# Design review: a minibinder against a halobacterial thioredoxin

The starting design was an 80-residue, four-helix minibinder that sat over the active-site region of a thioredoxin from Halobacteria. All structures and binding effects described here were computed, not measured.

Target sequence: MATDTASGAGTASTNEPLHVDGQSQLDEVVAENDVVLTDFYADWCGPCQMLEPTVETLAAETDATVAKVDVDANQQLASAYGVQGVPTLILFADGEQVEEVVGLQGEDQLRTLIETYTE

Starting binder: SEFLDAVRRTIKRMFKYFGDEEEYERAKRELRELVEDYLSEEAIEELFDMVEEYIMTAHSKEEMEKKIEELLDFVRRNAN

Computed backbone of the complex, before any changes:
Amino acid sequence: MATDTASGAGTASTNEPLHVDGQSQLDEVVAENDVVLTDFYADWCGPCQMLEPTVETLAAETDATVAKVDVDANQQLASAYGVQGVPTLILFADGEQVEEVVGLQGEDQLRTLIETYTE
Amino acid sequence: SEFLDAVRRTIKRMFKYFGDEEEYERAKRELRELVEDYLSEEAIEELFDMVEEYIMTAHSKEEMEKKIEELLDFVRRNAN
């Protein structure tokens, strides 16, 4: 029995980060969602690990869709976006890259950035 | 060498589990146990400071691998 949630809970925008593999999947996520925050990370990256609870919170509390891309498994994709180090966050709005942030960032800063493009 | 291989594996676990307090502290204890008979207390503290600095400053896989080799060289140079 399907209920129309329209609110985005478990629908167009998830309340958990999506793990994305490959350009095709990222393209779909970016095309299908109004605002996408993409976290390029690696398992060995300390700052990436410190950022993890932040991006989980943003996925749960904002209208942004959060995508995570493991750069060790997605080297061509990371290269296509000019990602030279981790963590790198790329924000997409309406299918276009609108922001790039390199390095560890605070939750309030990222929330403000997301809110610039949601609404 | 089995010793340096064990040190390398434990340091890699410190990198991987830096955001997991329980696992990170376990890896730190294991590293201390591995090196305590070979390094002075001063060298052990310097090693841990270096590991934590390198965890926070390795931003590419190549940098991470290079920094781990530097840590192993430190252990080798300071072992008695």

The backbone of binder residues Phe15, Phe18 and Gly19, around the end of helix 1, hydrogen-bonded to target Gln49. The binder's Phe18 also rested on target Gly46 and Met50, and its Met56 on target Pro47 and Met50. Binder His59, in the loop after helix 3, bonded to the backbone of target Val86, while Lys61 and Met64 of binder helix 4 lay against target Trp44. This design served as the first lead.

## 1. A58I

The A58I form was predicted to perform far worse against the target than the current lead. Binder Ala58, in the loop after helix 3, had only grazed target Trp44, and with isoleucine the binder could not be placed reliably. The loop may have lacked room for a branched side chain.

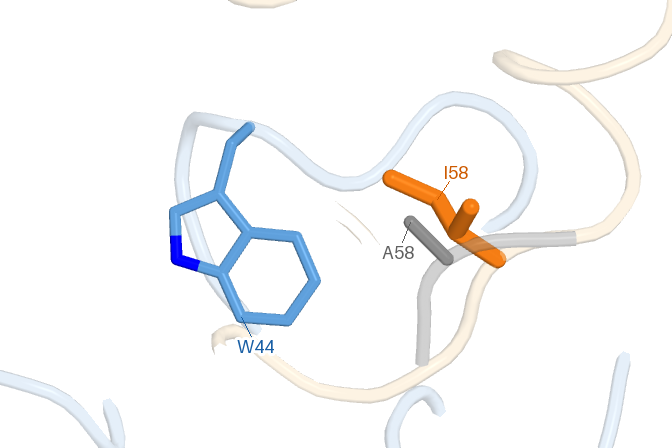
A58I beside target Trp44, with the old side chain in gray, the new one in orange and the target in blue. Throughout, dashed lines are the polar contacts of just the one model drawn; only those that persist from model to model count as bonds in the text.

## 2. I55V

The binder bearing I55V underperformed the current lead in the predictions. Ile55, in binder helix 3, had lightly touched target Gly46 and Pro47. Valine, one carbon smaller, made a main-chain hydrogen bond with Gly46, so the contacts did not explain the loss.

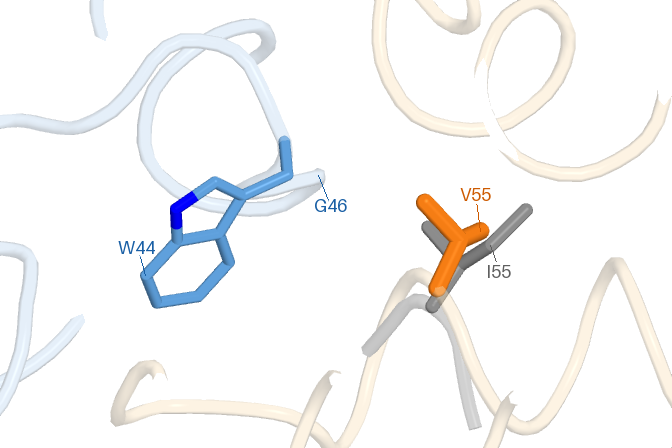
I55V with target Trp44 and Gly46.

## 3. F15H, K16F, F18R and M64R

When F15H, K16F, F18R and M64R were made together, predicted binding fell sharply. No dependable complex emerged. Arginines replaced the hydrophobic side chains that had covered target Gly46, Met50 and Trp44, plausibly a poor match for that nonpolar surface. Binder Phe15 and Lys16, near target Gln49, changed too, so no single mutation could be blamed.

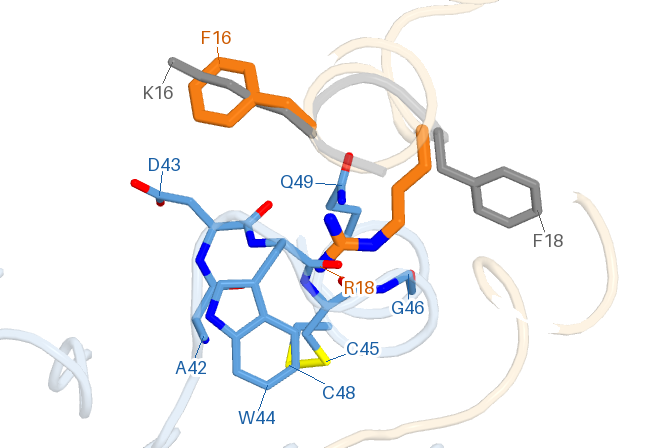
F18R and K16F, overlaid on the lead's pose, near target Asp43, Trp44, Gly46 and Gln49.

## 4. F15W

The F15W mutant was expected to lose much of the current lead's affinity. Phe15, in binder helix 1, had bonded to target Gln49 through its backbone, but the mutant found no convincing position on the target. Tryptophan offers the same backbone, which suggested that its larger ring did not fit.

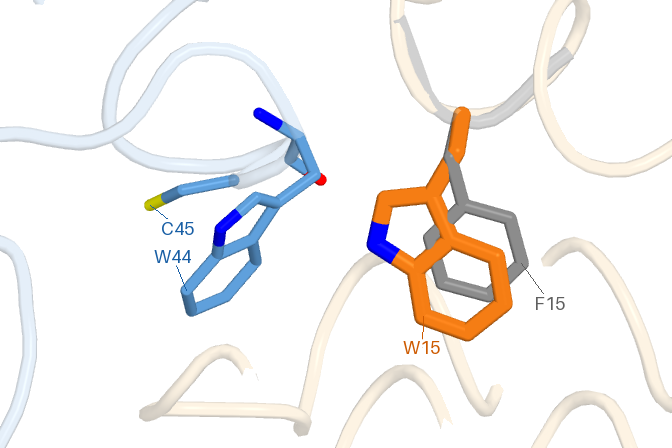
F15W, overlaid on the lead's pose, with target Trp44 and Cys45.

## 5. F15T, K16E, F18V and I55F

Relative to the current lead, F15T, K16E, F18V and I55F made a far poorer predicted binder. Its placement became uncertain. It had lost the aromatic rings from the segment holding target Gln49, reversed a charge near target Asp43 and added bulk beside target Gly46 and Pro47. Lost packing, repulsion or crowding could each have contributed.

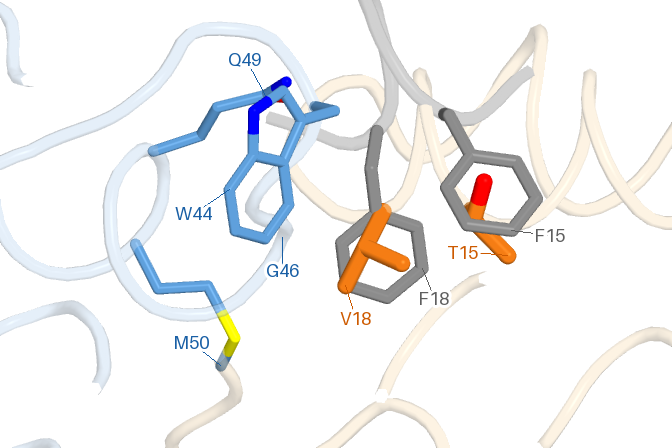
F18V and F15T with target Trp44, Gly46, Gln49 and Met50.

## 6. F18Y

The F18Y mutant's computed affinity stayed about level with that of the current lead, and the mutation was not kept. This binder loop residue retained its backbone bond to target Gln49 but stopped packing against target Gly46 and Met50. That packing therefore seemed dispensable, at least with tyrosine here.

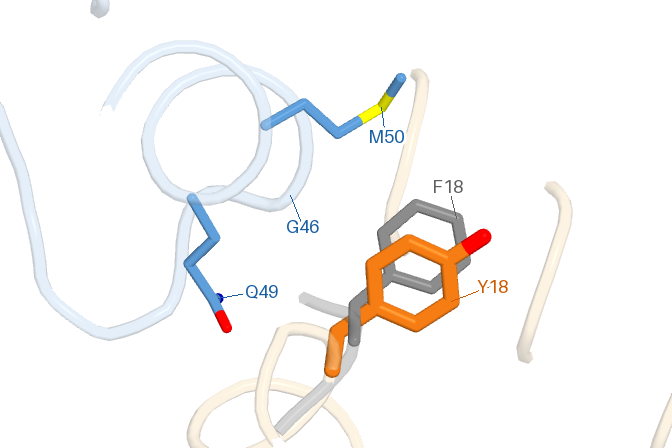
F18Y with target Gly46, Gln49 and Met50.

## 7. A58Y

Against the target, the A58Y form was modelled as performing far worse than the current lead. Where binder Ala58 had brushed target Trp44, tyrosine left no trustworthy bound arrangement. As with isoleucine, crowding was a likely cause.

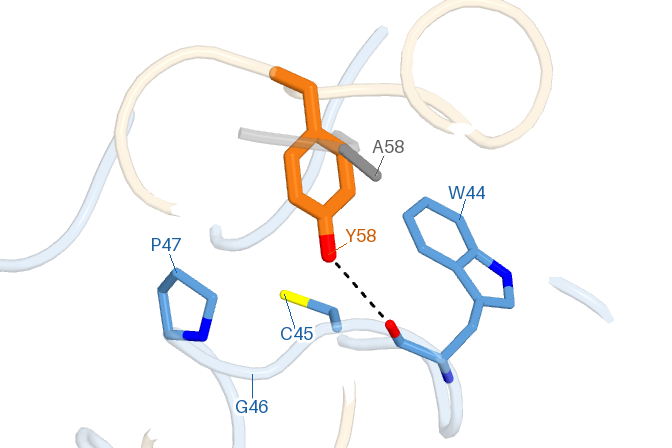
A58Y with target Trp44, Cys45, Gly46 and Pro47.

## 8. M56E

The binder bearing M56E fell far short of the current lead in predicted binding. Met56, in binder helix 3, had covered target Pro47 and Met50, and the mutant had no well-defined binding mode. Glutamate probably paid heavily to shed water against these nonpolar residues, which offered its charge no partner.

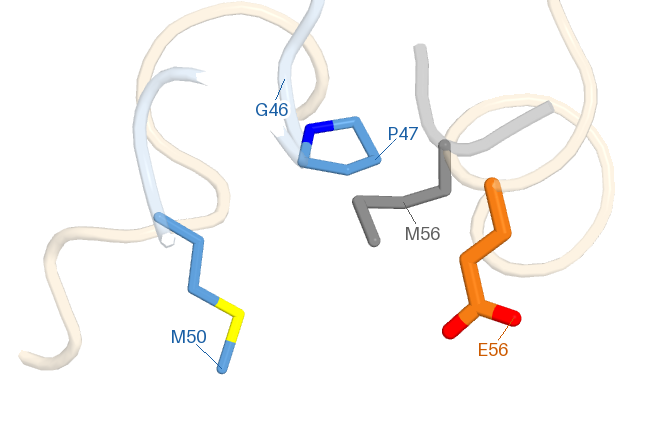
M56E with target Gly46, Pro47 and Met50.

## 9. S60T

When S60T was made, predicted binding rose greatly, and this mutant became the current lead. Ser60, in the binder loop before helix 4, had skimmed target Trp44 and Gln84, and threonine also reached target Gly85. So light a contact hardly explained the gain, although the branched side chain may have steadied the loop.

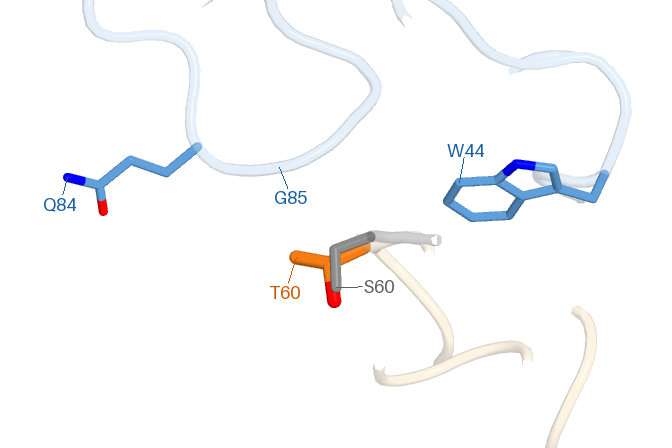
S60T with target Trp44, Gln84 and Gly85.

## 10. K61R

The K61R mutant was predicted to gain affinity over the current lead, and the mutation was carried forward with S60T. Lys61, in binder helix 4, had leaned on target Trp44, whereas arginine formed a salt bridge with target Asp72. Its longer reach and broad guanidinium group probably suited that carboxylate better.

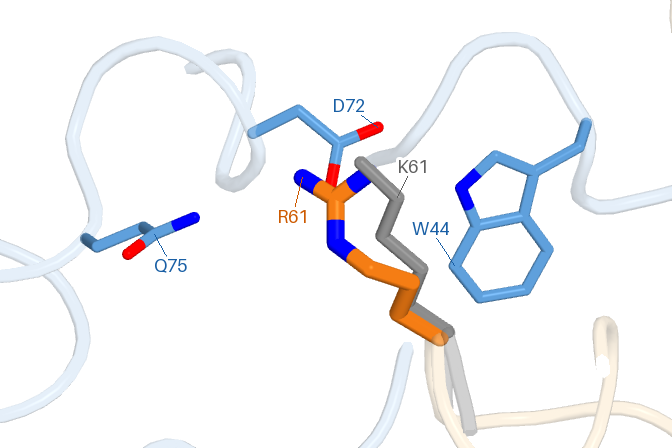
K61R with target Trp44, Asp72 and Gln75.

## 11. G19A, E21P, H59R and M64Y

Relative to the current lead, G19A, E21P, H59R and M64Y produced a better predicted binder, and all four were kept. Binder Ala19 added packing against target Gln49 to its backbone bond, while Pro21 in helix 2, like the glutamate before it, made no lasting contact. Binder Arg59 preserved the main-chain pairing with target Val86 but lost histidine's side-chain bond. Binder Tyr64 took over methionine's place on target Trp44, setting one aromatic group against another.

Elsewhere in the binder, the Lys16 backbone gained a bond to target Gln49, and Ala58 settled against target Trp44. A closer fit around these target residues may have helped, but no mutation was tested alone.

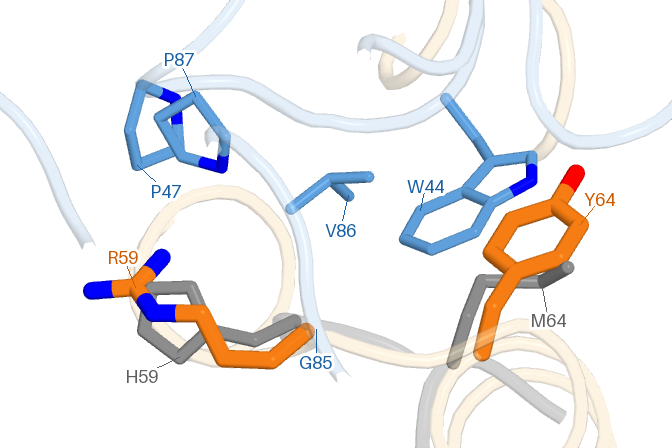
H59R and M64Y with target Trp44, Pro47, Gly85, Val86 and Pro87.

## 12. T60V

The T60V mutant's computed affinity sank below that of the current lead. Light contacts with target Trp44, Gln84 and Gly85 persisted and did not account for the drop. Valine has threonine's shape without its hydroxyl, and serine has the hydroxyl without the branch, so this binder loop position appeared to benefit from both.

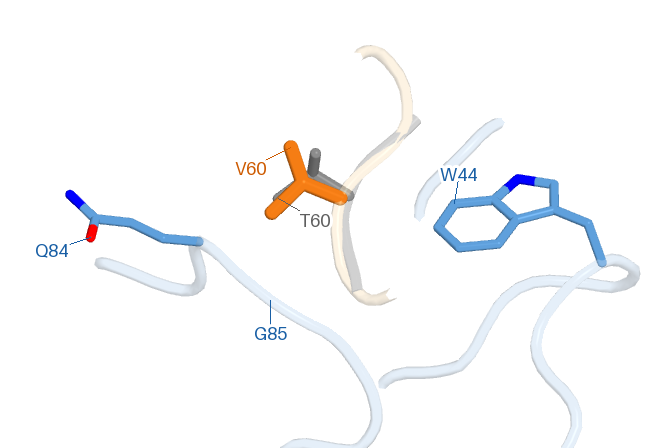
T60V with target Trp44, Gln84 and Gly85.

## 13. Y17S

The Y17S form was predicted to perform on a par with the current lead and was not adopted. Either residue, at the end of binder helix 1, made only glancing contact with target Gln49, suggesting that the ring contributed little. Neighbouring binder Lys16 traded its backbone bond to Gln49 for packing against target Asp43.

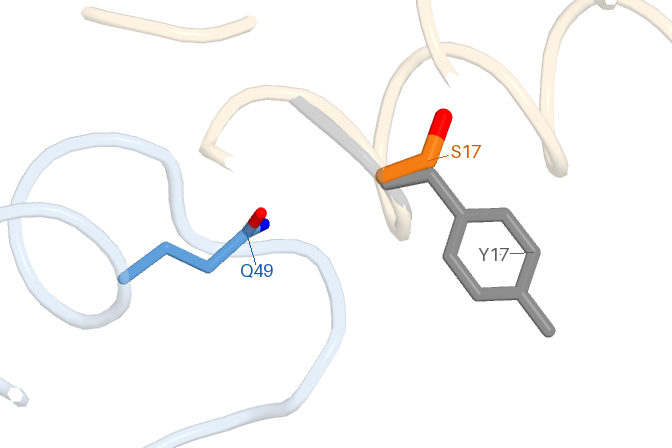
Y17S beside target Gln49.

## 14. A19S, A58M, R59A and Y64L

The binder bearing A19S, A58M, R59A and Y64L underperformed the current lead by a wide predicted margin. The contacts gave little reason why: binder Ser19 added a hydrogen bond to target Gln49 in place of packing, Ala59 still paired with target Val86, and Met58 and Leu64 both lay on target Trp44. Bulk at binder position 58 was again a suspect, though the other mutations could not be excluded.

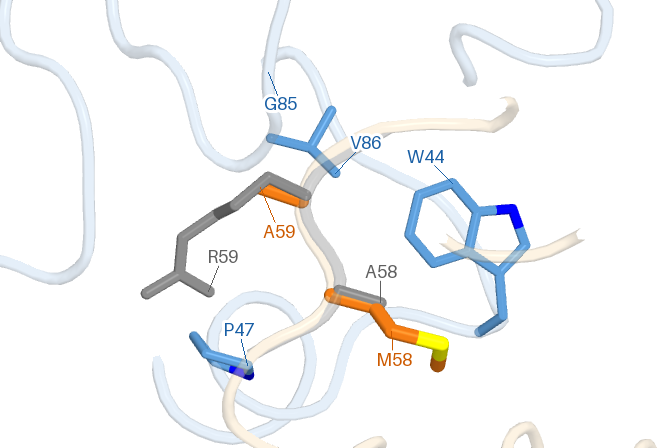
R59A and A58M with target Trp44, Pro47, Gly85 and Val86.

## 15. A19R

When A19R was made, predicted binding stayed put, and the current lead was retained. Arginine in this binder loop kept alanine's backbone bond and packing with target Gln49 and extended to target Met50. The position seemed to have room for a long side chain without rewarding it.

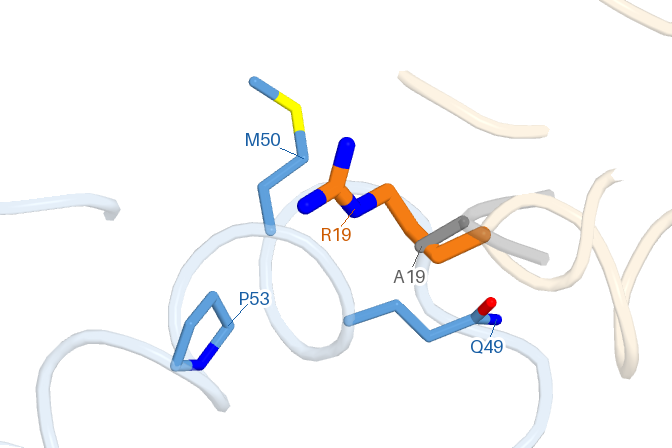
A19R with target Gln49, Met50 and Pro53.

## 16. A19G, R59H, T60S and Y64M

The mutant combining A19G, R59H, T60S and Y64M was expected to lose affinity relative to the current lead. Each mutation restored a starting residue. Binder His59 regained its side-chain bond to target Val86, but Gly19 no longer packed against target Gln49, Ser60 lost touch with target Gly85, and Ala58 loosened from target Trp44. The loss was consistent with the earlier preference for threonine at binder position 60, without isolating it.

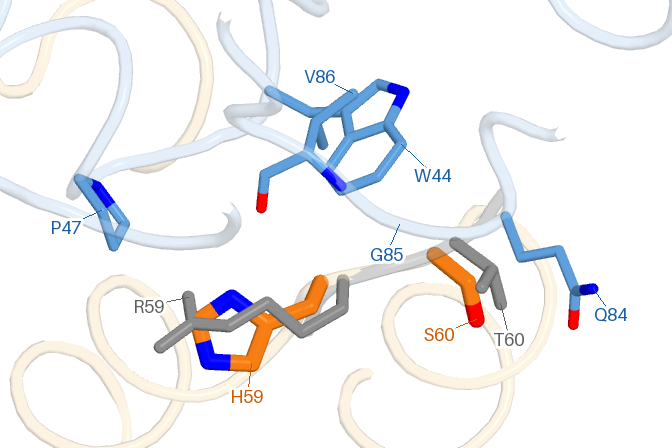
R59H and T60S with target Trp44, Pro47, Gln84, Gly85 and Val86.

## The best design and what the predictions favored

Mutant 11 was the best overall, carrying G19A, E21P, H59R, S60T, K61R and M64Y. It was predicted to bind far better than the starting design, with a confidently modelled interface.

Final binder: SEFLDAVRRTIKRMFKYFADPEEYERAKRELRELVEDYLSEEAIEELFDMVEEYIMTARTREEYEKKIEELLDFVRRNAN

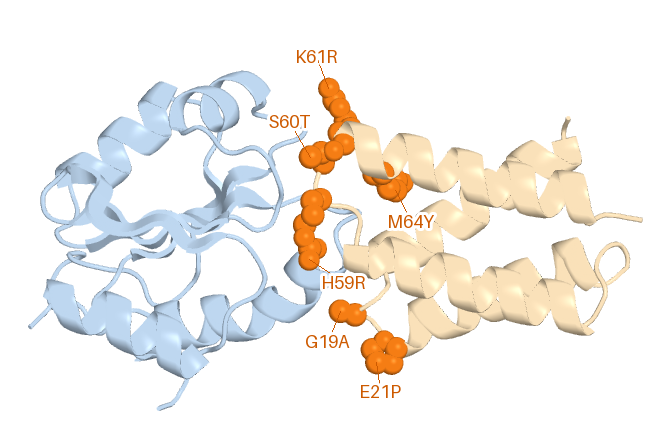
The final complex, with the target in pale blue, the binder in pale orange and the side chains that differ from the start as orange spheres.

The predictions favored a binder that met the target's polar groups largely with its backbone. Binder residues 15, 16, 18 and 19 bonded to target Gln49, Ile55 to target Gly46, and Arg59 to target Val86. Around these bonds they favored nonpolar or aromatic cover, with binder Phe15, Ala58 and Tyr64 on target Trp44, and binder Met56 across target Gly46, Pro47 and Met50. The clearest individual gains came from threonine at binder position 60 and from arginine at 61, which in the final model lay against target Trp44 and Asp72. Binder Ala19, Pro21, Arg59 and Tyr64 were supported only as a group.

The binder tolerated serine at 17, tyrosine at 18 and arginine at 19 without predicted benefit. The predictions disfavored valine at 55 or 60 and, much more strongly, tryptophan at 15, glutamate at 56 and bulky replacements for alanine at 58.